A methionine, set between an alanine and an aspartate in a short loop linking two helices, was the most distinctive residue of this site on the type II toxin-antitoxin system HicA family toxin. The binder was a nanobody (VHH). All structures and effects on binding described here were computed by prediction, and none was measured at the bench.

Target sequence: MKMPRNLNGSELVKLLEKVGYQVHHQTGSHVIIKTTQNGENTQSVPNHKPLKIGTLTSILGEVADHLAMDKKALAEQLFRKK

Starting nanobody: QVQLQESGGGLVQAGGSLRLSCAASGRTFSDYAMGWFRQAPGKEREFVATVTQSGSRVVYADFVKGRFTLSRDNAKNMVYLQMNSLKPEDTAVYYCGAWGEAINFRDESEYDYWGQGTQVTVSS

Computed backbone of the complex, before any changes:
């Protein structure tokens, strides 16, 4: 699965809500999201339009680790078209 | 549509070992993360361990850490739970389960597919 090249930070936040993250608060430059699913985990998502690919990859890697999924499998779940 | 069948259960003395197997059939096995749960008489089904789709990461419940090893063989569509240093309190029916999309893997109600279970009995 190729990572999307034009994903905005806000779009990633919405996608991660599907796997149990909720917005905790927002700074001017980042959205802080948290989950209690499988234990507590916090991610900071920059408000970039678009996210840099390395930032996207890093966040997905940390989320996948928390969810006990391969990063590829998580990406396929999050980015498949309906 | 994944069908799961456990095997390898039986009676073993305390301190002994057993290897449980979970055979999967149906859709592509490598698309699923796999877990083991157990249920002792009068207790709720409890999480034992889970392994990612590729086998790259395993998560164990605290009570089994160090004694059990979970692995998978995607070429054979098999998951293995090697159980060592068994104790009478490990006596239970052991179930394998599968999920394809992210879930709370400690919550049995979220799993998509289950096997029928295999009995493990550890005598003192």
């Amino acid at each position: 699965m190729k990572m999307p090249r034009n994903l905005n930070g806000s779009e990633l936040v919405k996608l991660l809500e599907k796997v149990g993250y909720q917005v905790h608060h927002q700074t001017g430059s980042h959205v802080i999201i948290k989950t209690t699913q499988n234990g507590e985990n916090t991610q900071s998502v920059p408000n970039h339009k678009p996210l840099k690919i390395g930032t996207l990859t890093s966040i997905l890697g940390e989320v996948a680790d928390h969810l006990a999924m391969d990063k590829k499998a998580l990406a396929e779940q999050l980015f498949r078209k309906k | 549509q994944v069908q799961l069948q456990e095997s390898g259960g039986g009676l073993v003395q305390a301190g002994g070992s057993l290897r449980l197997s979970c055979a999967a059939s149906g859709r592509t096995f490598s698309d699923y993360a796999m877990g083991w749960f157990r249920q002792a008489p009068g207790k709720e089904r409890e999480f034992v361990a889970t392994v990612t789709q590729s086998g790259s990461r395993v998560v164990y419940a605290d009570f089994v850490k160090g004694r059990f090893t979970l692995s998978r063989d995607n070429a054979k569509n098999m998951v293995y739970l090697q159980m060592n240093s068994l104790k009478p309190e490990d006596t239970a029916v052991y179930y394998c389960g599968a999920w394809g999309e992210a879930i709370n893997f400690r919550d049995e109600s979220e799993y998509d597919y289950w096997g029928q279970g295999t009995q493990v009995t550890v005598s003192s």

Residues are numbered sequentially along each chain, without an antibody numbering scheme. Each candidate was made from the working design, the best one up to that point, and compared with it. The starting nanobody had no reliably predicted position on the target.

The first candidate, F105Y in the nanobody's CDR3, gave a predicted loss. It added a hydroxyl to the aromatic ring, but neither version was placed firmly enough for contacts to explain the result.

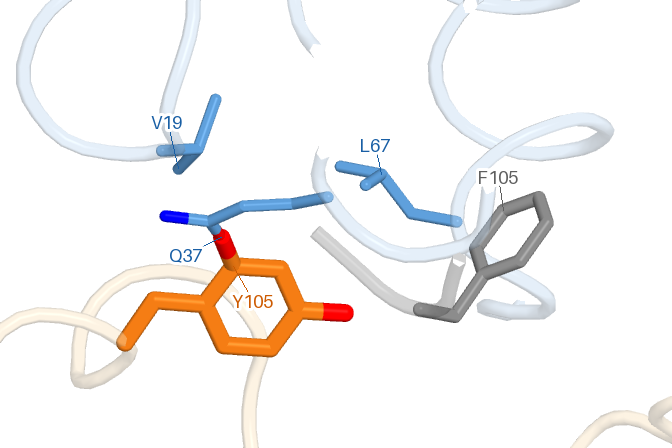
F105Y near target V19, Q37 and L67, with the old binder laid onto the new pose, the old side chain gray, the new one orange and target residues blue. Each close-up shows one of several predicted models, with close polar atoms joined by dashes; the text counts only contacts that most of the models share.

I103G, also in CDR3, was a predicted loss as well. Glycine removed a branched hydrophobic side chain and allowed more backbone freedom, while the nanobody's placement stayed uncertain.

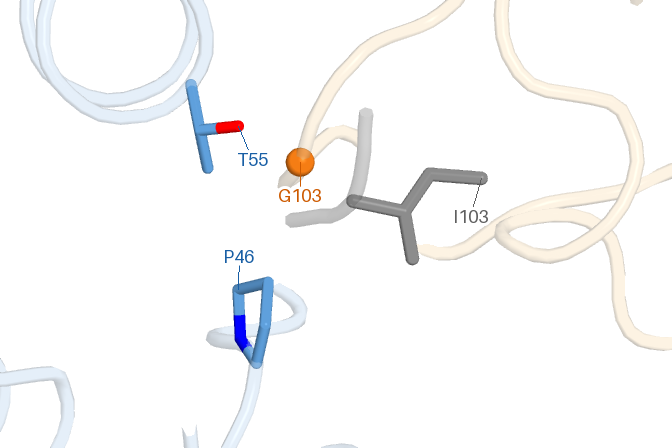
I103G beside target P46 and T55, with the old binder laid onto the new pose.

In CDR2, S54K led to a predicted loss. A long, positively charged side chain replaced a small hydroxyl, with no dependable interface from which to read a cause.

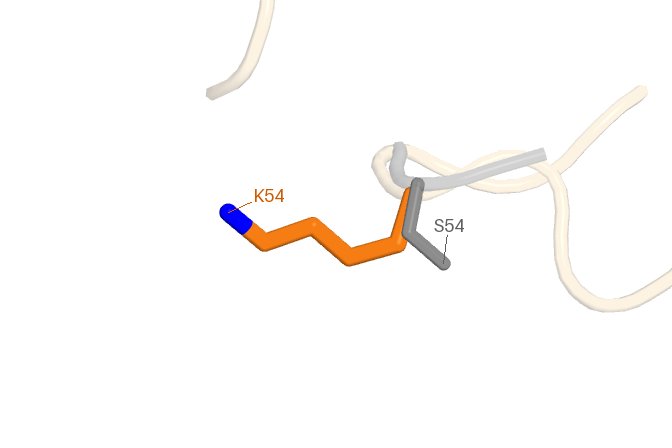
S54K, with the old binder laid onto the new pose and no target residue close enough to draw.

F105W returned to CDR3 and produced a predicted loss. The larger indole ring left the complex unsettled, as tyrosine had.

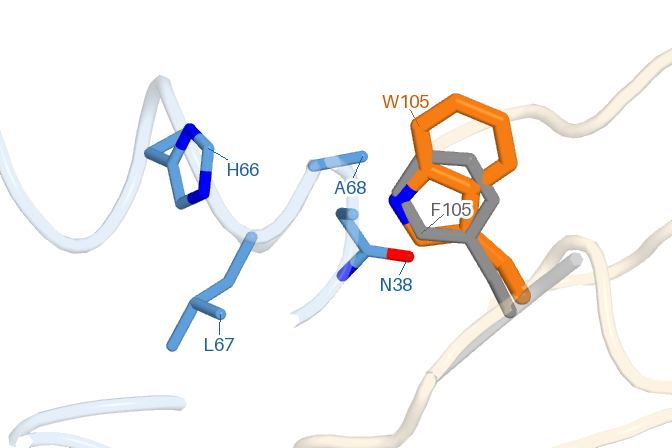
F105W among target N38, H66, L67 and A68.

For N104D, the outcome was a predicted loss. This CDR3 change kept the side chain's shape and added a negative charge, but there were no trustworthy contacts to interpret. The starting nanobody remained the working design.

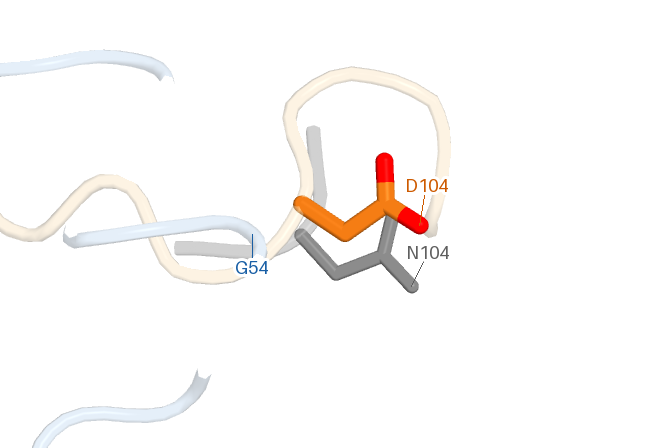
N104D near target G54, with the old binder laid onto the new pose.

G100K, in CDR3, brought a large predicted gain. The nanobody now took a well-defined position, with CDR2 near target D65 and A68 and CDR3 reaching target Q37, N38 and Q77. The lysine itself only grazed target M69, too little to explain the effect. Replacing a flexible glycine may have steadied the loop in a useful shape. K100 was carried forward.

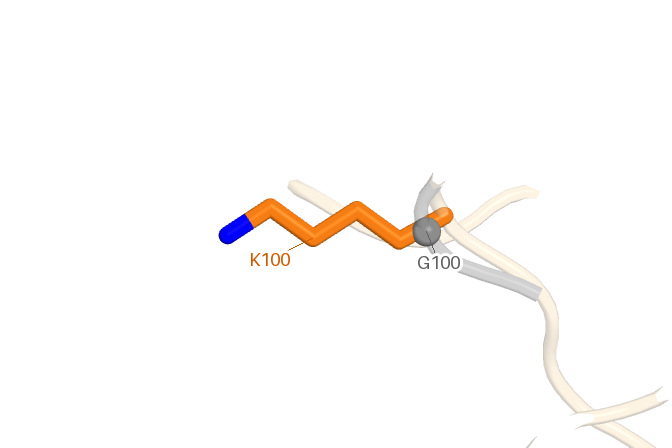
G100K, with no target residue close enough to draw.

On that background, R57L in CDR2 caused a large predicted loss. The arginine had donated a hydrogen bond to the backbone of target D65, and with leucine the complex was no longer reliably modelled. Carbonyls near the end of a helix often have room for a donor, which suggests that this spot suited arginine's polar tip better than a hydrocarbon.

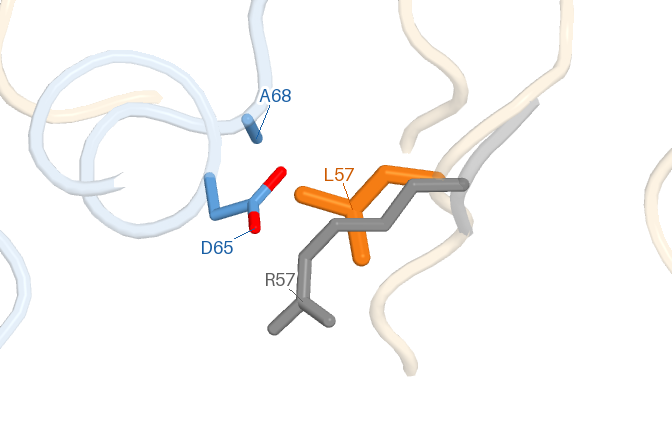
R57L beside target D65 and A68, with the variant laid onto the earlier design's pose.

A large predicted loss also followed E101T in CDR3. The glutamate had rested against target Q77 and formed a salt bridge with target R80, whereas the threonine variant had no settled placement. The short, branched side chain probably lacked the reach to meet that part of the target.

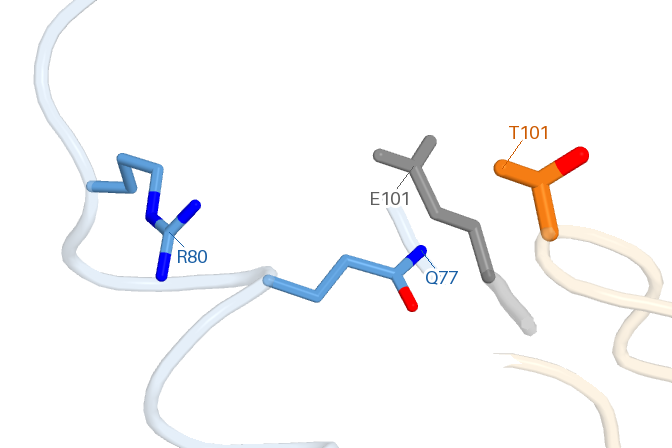
E101T with target Q77 and R80.

N104L resulted in a large predicted loss. The CDR3 asparagine had only brushed target Q37 and N38, yet leucine left the whole arrangement in doubt. Such light contacts did not account for this, although a hydrophobic group may have been a poor neighbour for those target amides.

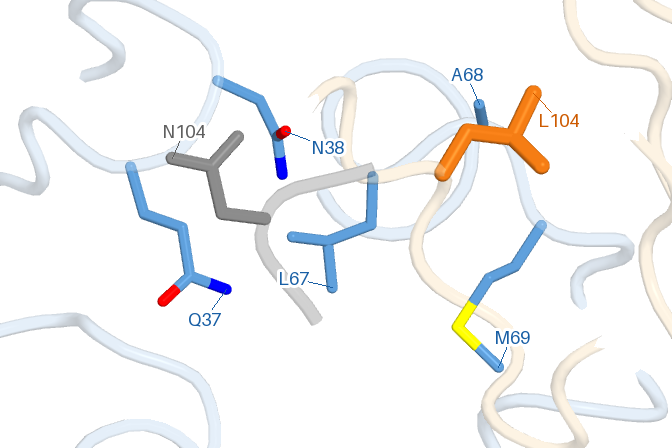
N104L near target Q37, N38, L67, A68 and M69, with the variant laid onto the earlier design's pose.

With E101A, the predicted loss was again large. A methyl group could not reproduce the glutamate's contacts with target Q77 and R80, and no clear binding position survived. Alanine and threonine both removed length and charge together, so these candidates could not show which mattered.

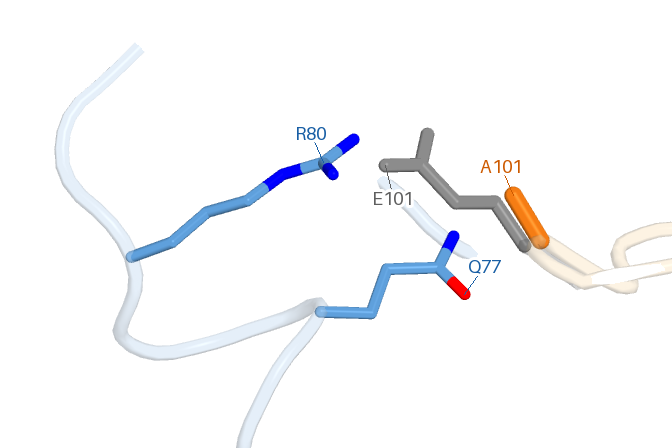
E101A with target Q77 and R80.

V59W, in CDR2, left predicted binding about the same. Valine had lightly touched target A68, while tryptophan lay against both A68 and D65. Nanobody R57 meanwhile traded its hydrogen bond to the backbone of target D65 for a salt bridge with that residue. The extra contact brought no net benefit, and V59 stayed.

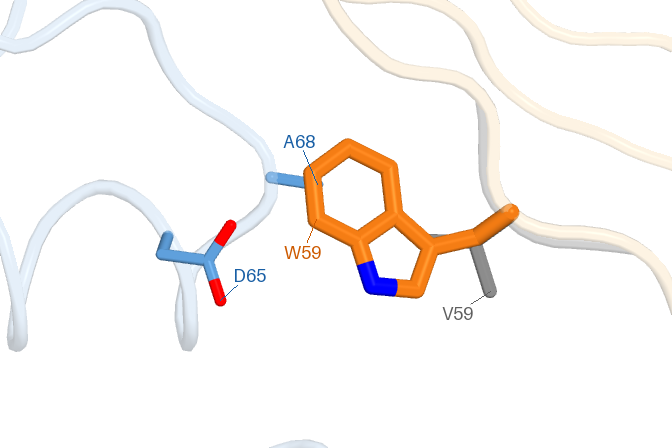
V59W beside target D65 and A68.

I103G, now tried alongside K100, yielded a predicted gain. The isoleucine's backbone had hydrogen bonded to target Q37 and N38, and glycine kept only the bond to N38. Its neighbours adjusted: nanobody N104 settled against target Q37, and E101 went from resting on target Q77 to hydrogen bonding with it. Glycine's flexibility may have let CDR3 fit more comfortably. The same change had been a predicted loss in the starting nanobody, so its value depended on position 100. G103 joined K100 in the working design.

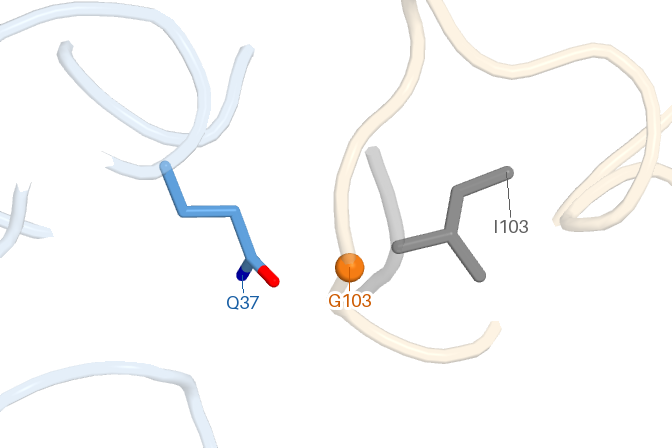
I103G beside target Q37.

The combination T52A/E101R/F105Y made a predicted gain. In CDR2, threonine had contacted target A68 and M69 and hydrogen bonded to D70, whereas alanine kept just the M69 contact. In CDR3, arginine only skimmed target Q77, giving up the glutamate's hydrogen bond. Tyrosine did what phenylalanine had done, lying against target N38, L67 and A68 with a backbone hydrogen bond to N38. Elsewhere, nanobody R57 gained contact with target A68, and R106 lost its hydrogen bond to the backbone of target N38.

These contacts did not clearly explain the gain, and no single change could be credited. The result did show that a negative charge at position 101 was dispensable in this setting, so a long polar side chain may have been what threonine and alanine failed to supply. All three changes were kept.

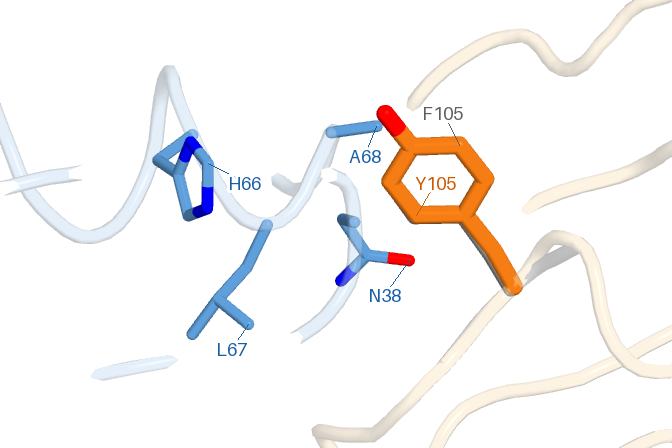
F105Y among target N38, H66, L67 and A68.

S56N, in CDR2, made no appreciable difference to predicted binding. Serine had hydrogen bonded to target D70, which asparagine scarcely reached, and nanobody R57 lost its contact with target A68. Neither interaction appeared essential, perhaps because nearby CDR2 residues also held D70. The working design retained S56.

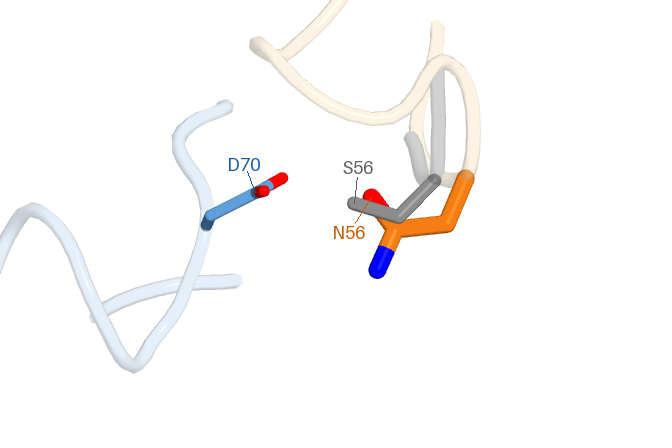
S56N beside target D70.

S54G/N104K/Y105F came out about level with the working design in the prediction. Glycine preserved the backbone hydrogen bond to target D70 but lost the one from serine's hydroxyl. Lysine leaned on target Q37 as asparagine had, and phenylalanine matched tyrosine's contacts. Nanobody R106 regained its bond to the backbone of target N38, while S56 lost its bond to target D70 and R57 its contact with target A68. These effects may have been small or may have cancelled, and none of the changes was adopted.

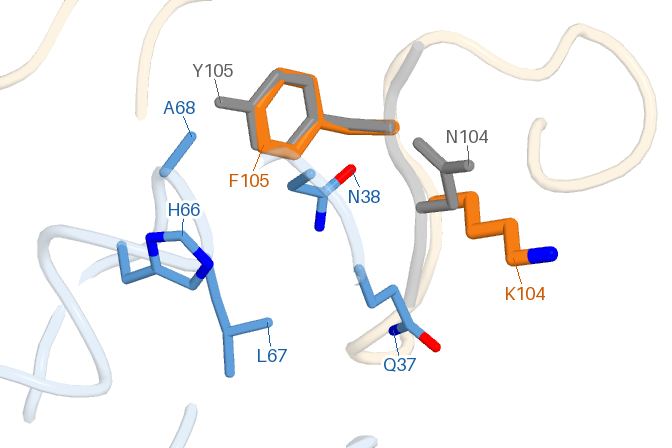
Y105F and N104K with target Q37, N38, H66, L67 and A68.

Predicted binding was essentially unchanged by S56T. Although threonine kept a hydroxyl, it made only glancing contact with target D70 in place of serine's hydrogen bond. As with asparagine, that bond seemed expendable, and the working design stayed as it was.

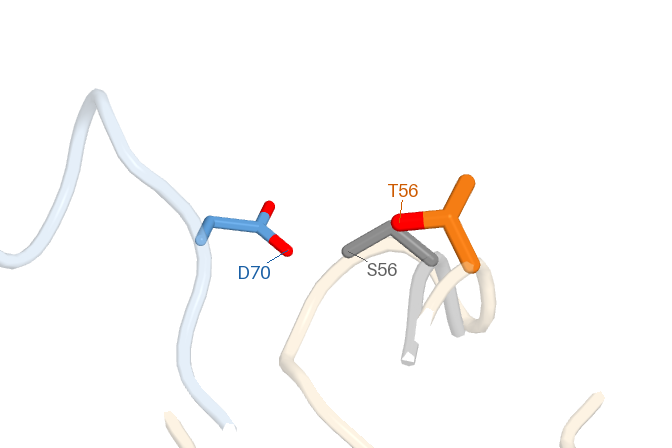
S56T beside target D70.

S54F/W99D/Y105W gave a large predicted loss, leaving the nanobody without a dependable placement. Phenylalanine put a bulky ring where serine had hydrogen bonded to target D70. Aspartate put a charge where CDR3's W99 had covered the nonpolar target residues A68 and M69. Tryptophan enlarged the ring that had fitted against target N38, L67 and A68. Each was a plausible cause, but their shares could not be separated.

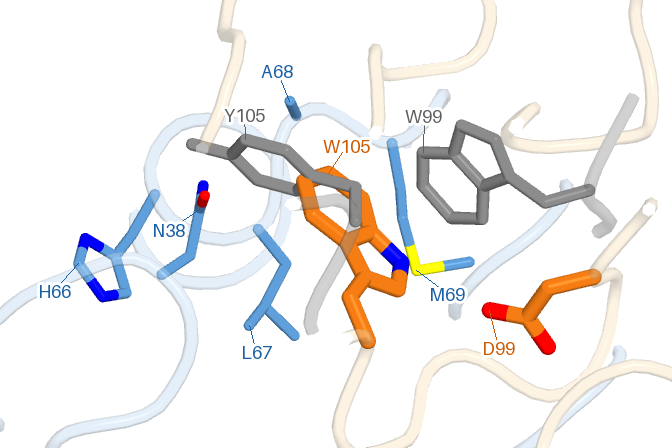
Y105W and W99D with target N38, H66, L67, A68 and M69.

The best design overall was T52A/G100K/E101R/I103G/F105Y, a large predicted gain over the start, with a confidently modelled interface.

Final nanobody: QVQLQESGGGLVQAGGSLRLSCAASGRTFSDYAMGWFRQAPGKEREFVATVAQSGSRVVYADFVKGRFTLSRDNAKNMVYLQMNSLKPEDTAVYYCGAWKRAGNYRDESEYDYWGQGTQVTVSS

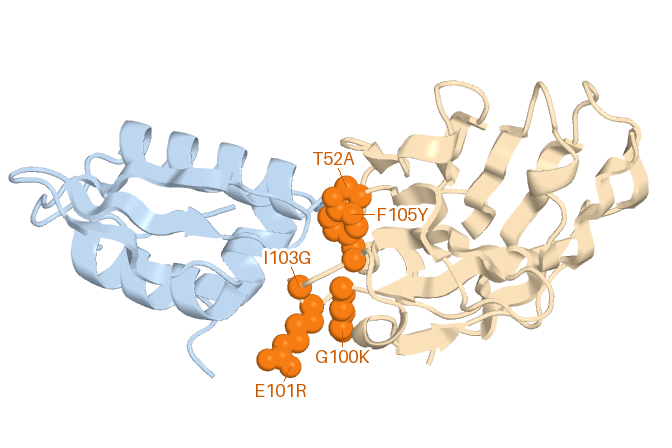
The whole final complex, with the target pale blue, the binder pale orange and the side chains that differ from the start as orange spheres.

The predictions favored a binder that covered target A68 and M69 with nonpolar surface and met the surrounding polar groups with hydrogen bonds. Nanobody W99 lay over both residues, A52 touched M69, and A102 spanned target V19 and M69. At position 105, tyrosine and phenylalanine made the same contacts with target N38, L67 and A68. In CDR2, the predictions favored arginine at 57, which in the final design formed a salt bridge with target D65 and a hydrogen bond to its backbone. The polar nanobody residues Q53, S54 and S56 shared target D70, though the bonds from the serine side chains appeared dispensable.

CDR3 made its hydrogen bonds largely through its backbone, from K100 and A102 to target Q77 and from G103 and Y105 to target N38, so loop shape probably mattered greatly. The predictions favored lysine at 100, glycine at 103 once that lysine was present, a long charged residue at 101, and asparagine or possibly lysine at 104. They disfavored leucine at 57, alanine or threonine at 101, leucine or aspartate at 104, and tryptophan at 105. Large residues at 54 and an acid at 99 also looked unfavorable, on weaker evidence, while extra bulk at 59 offered no predicted gain.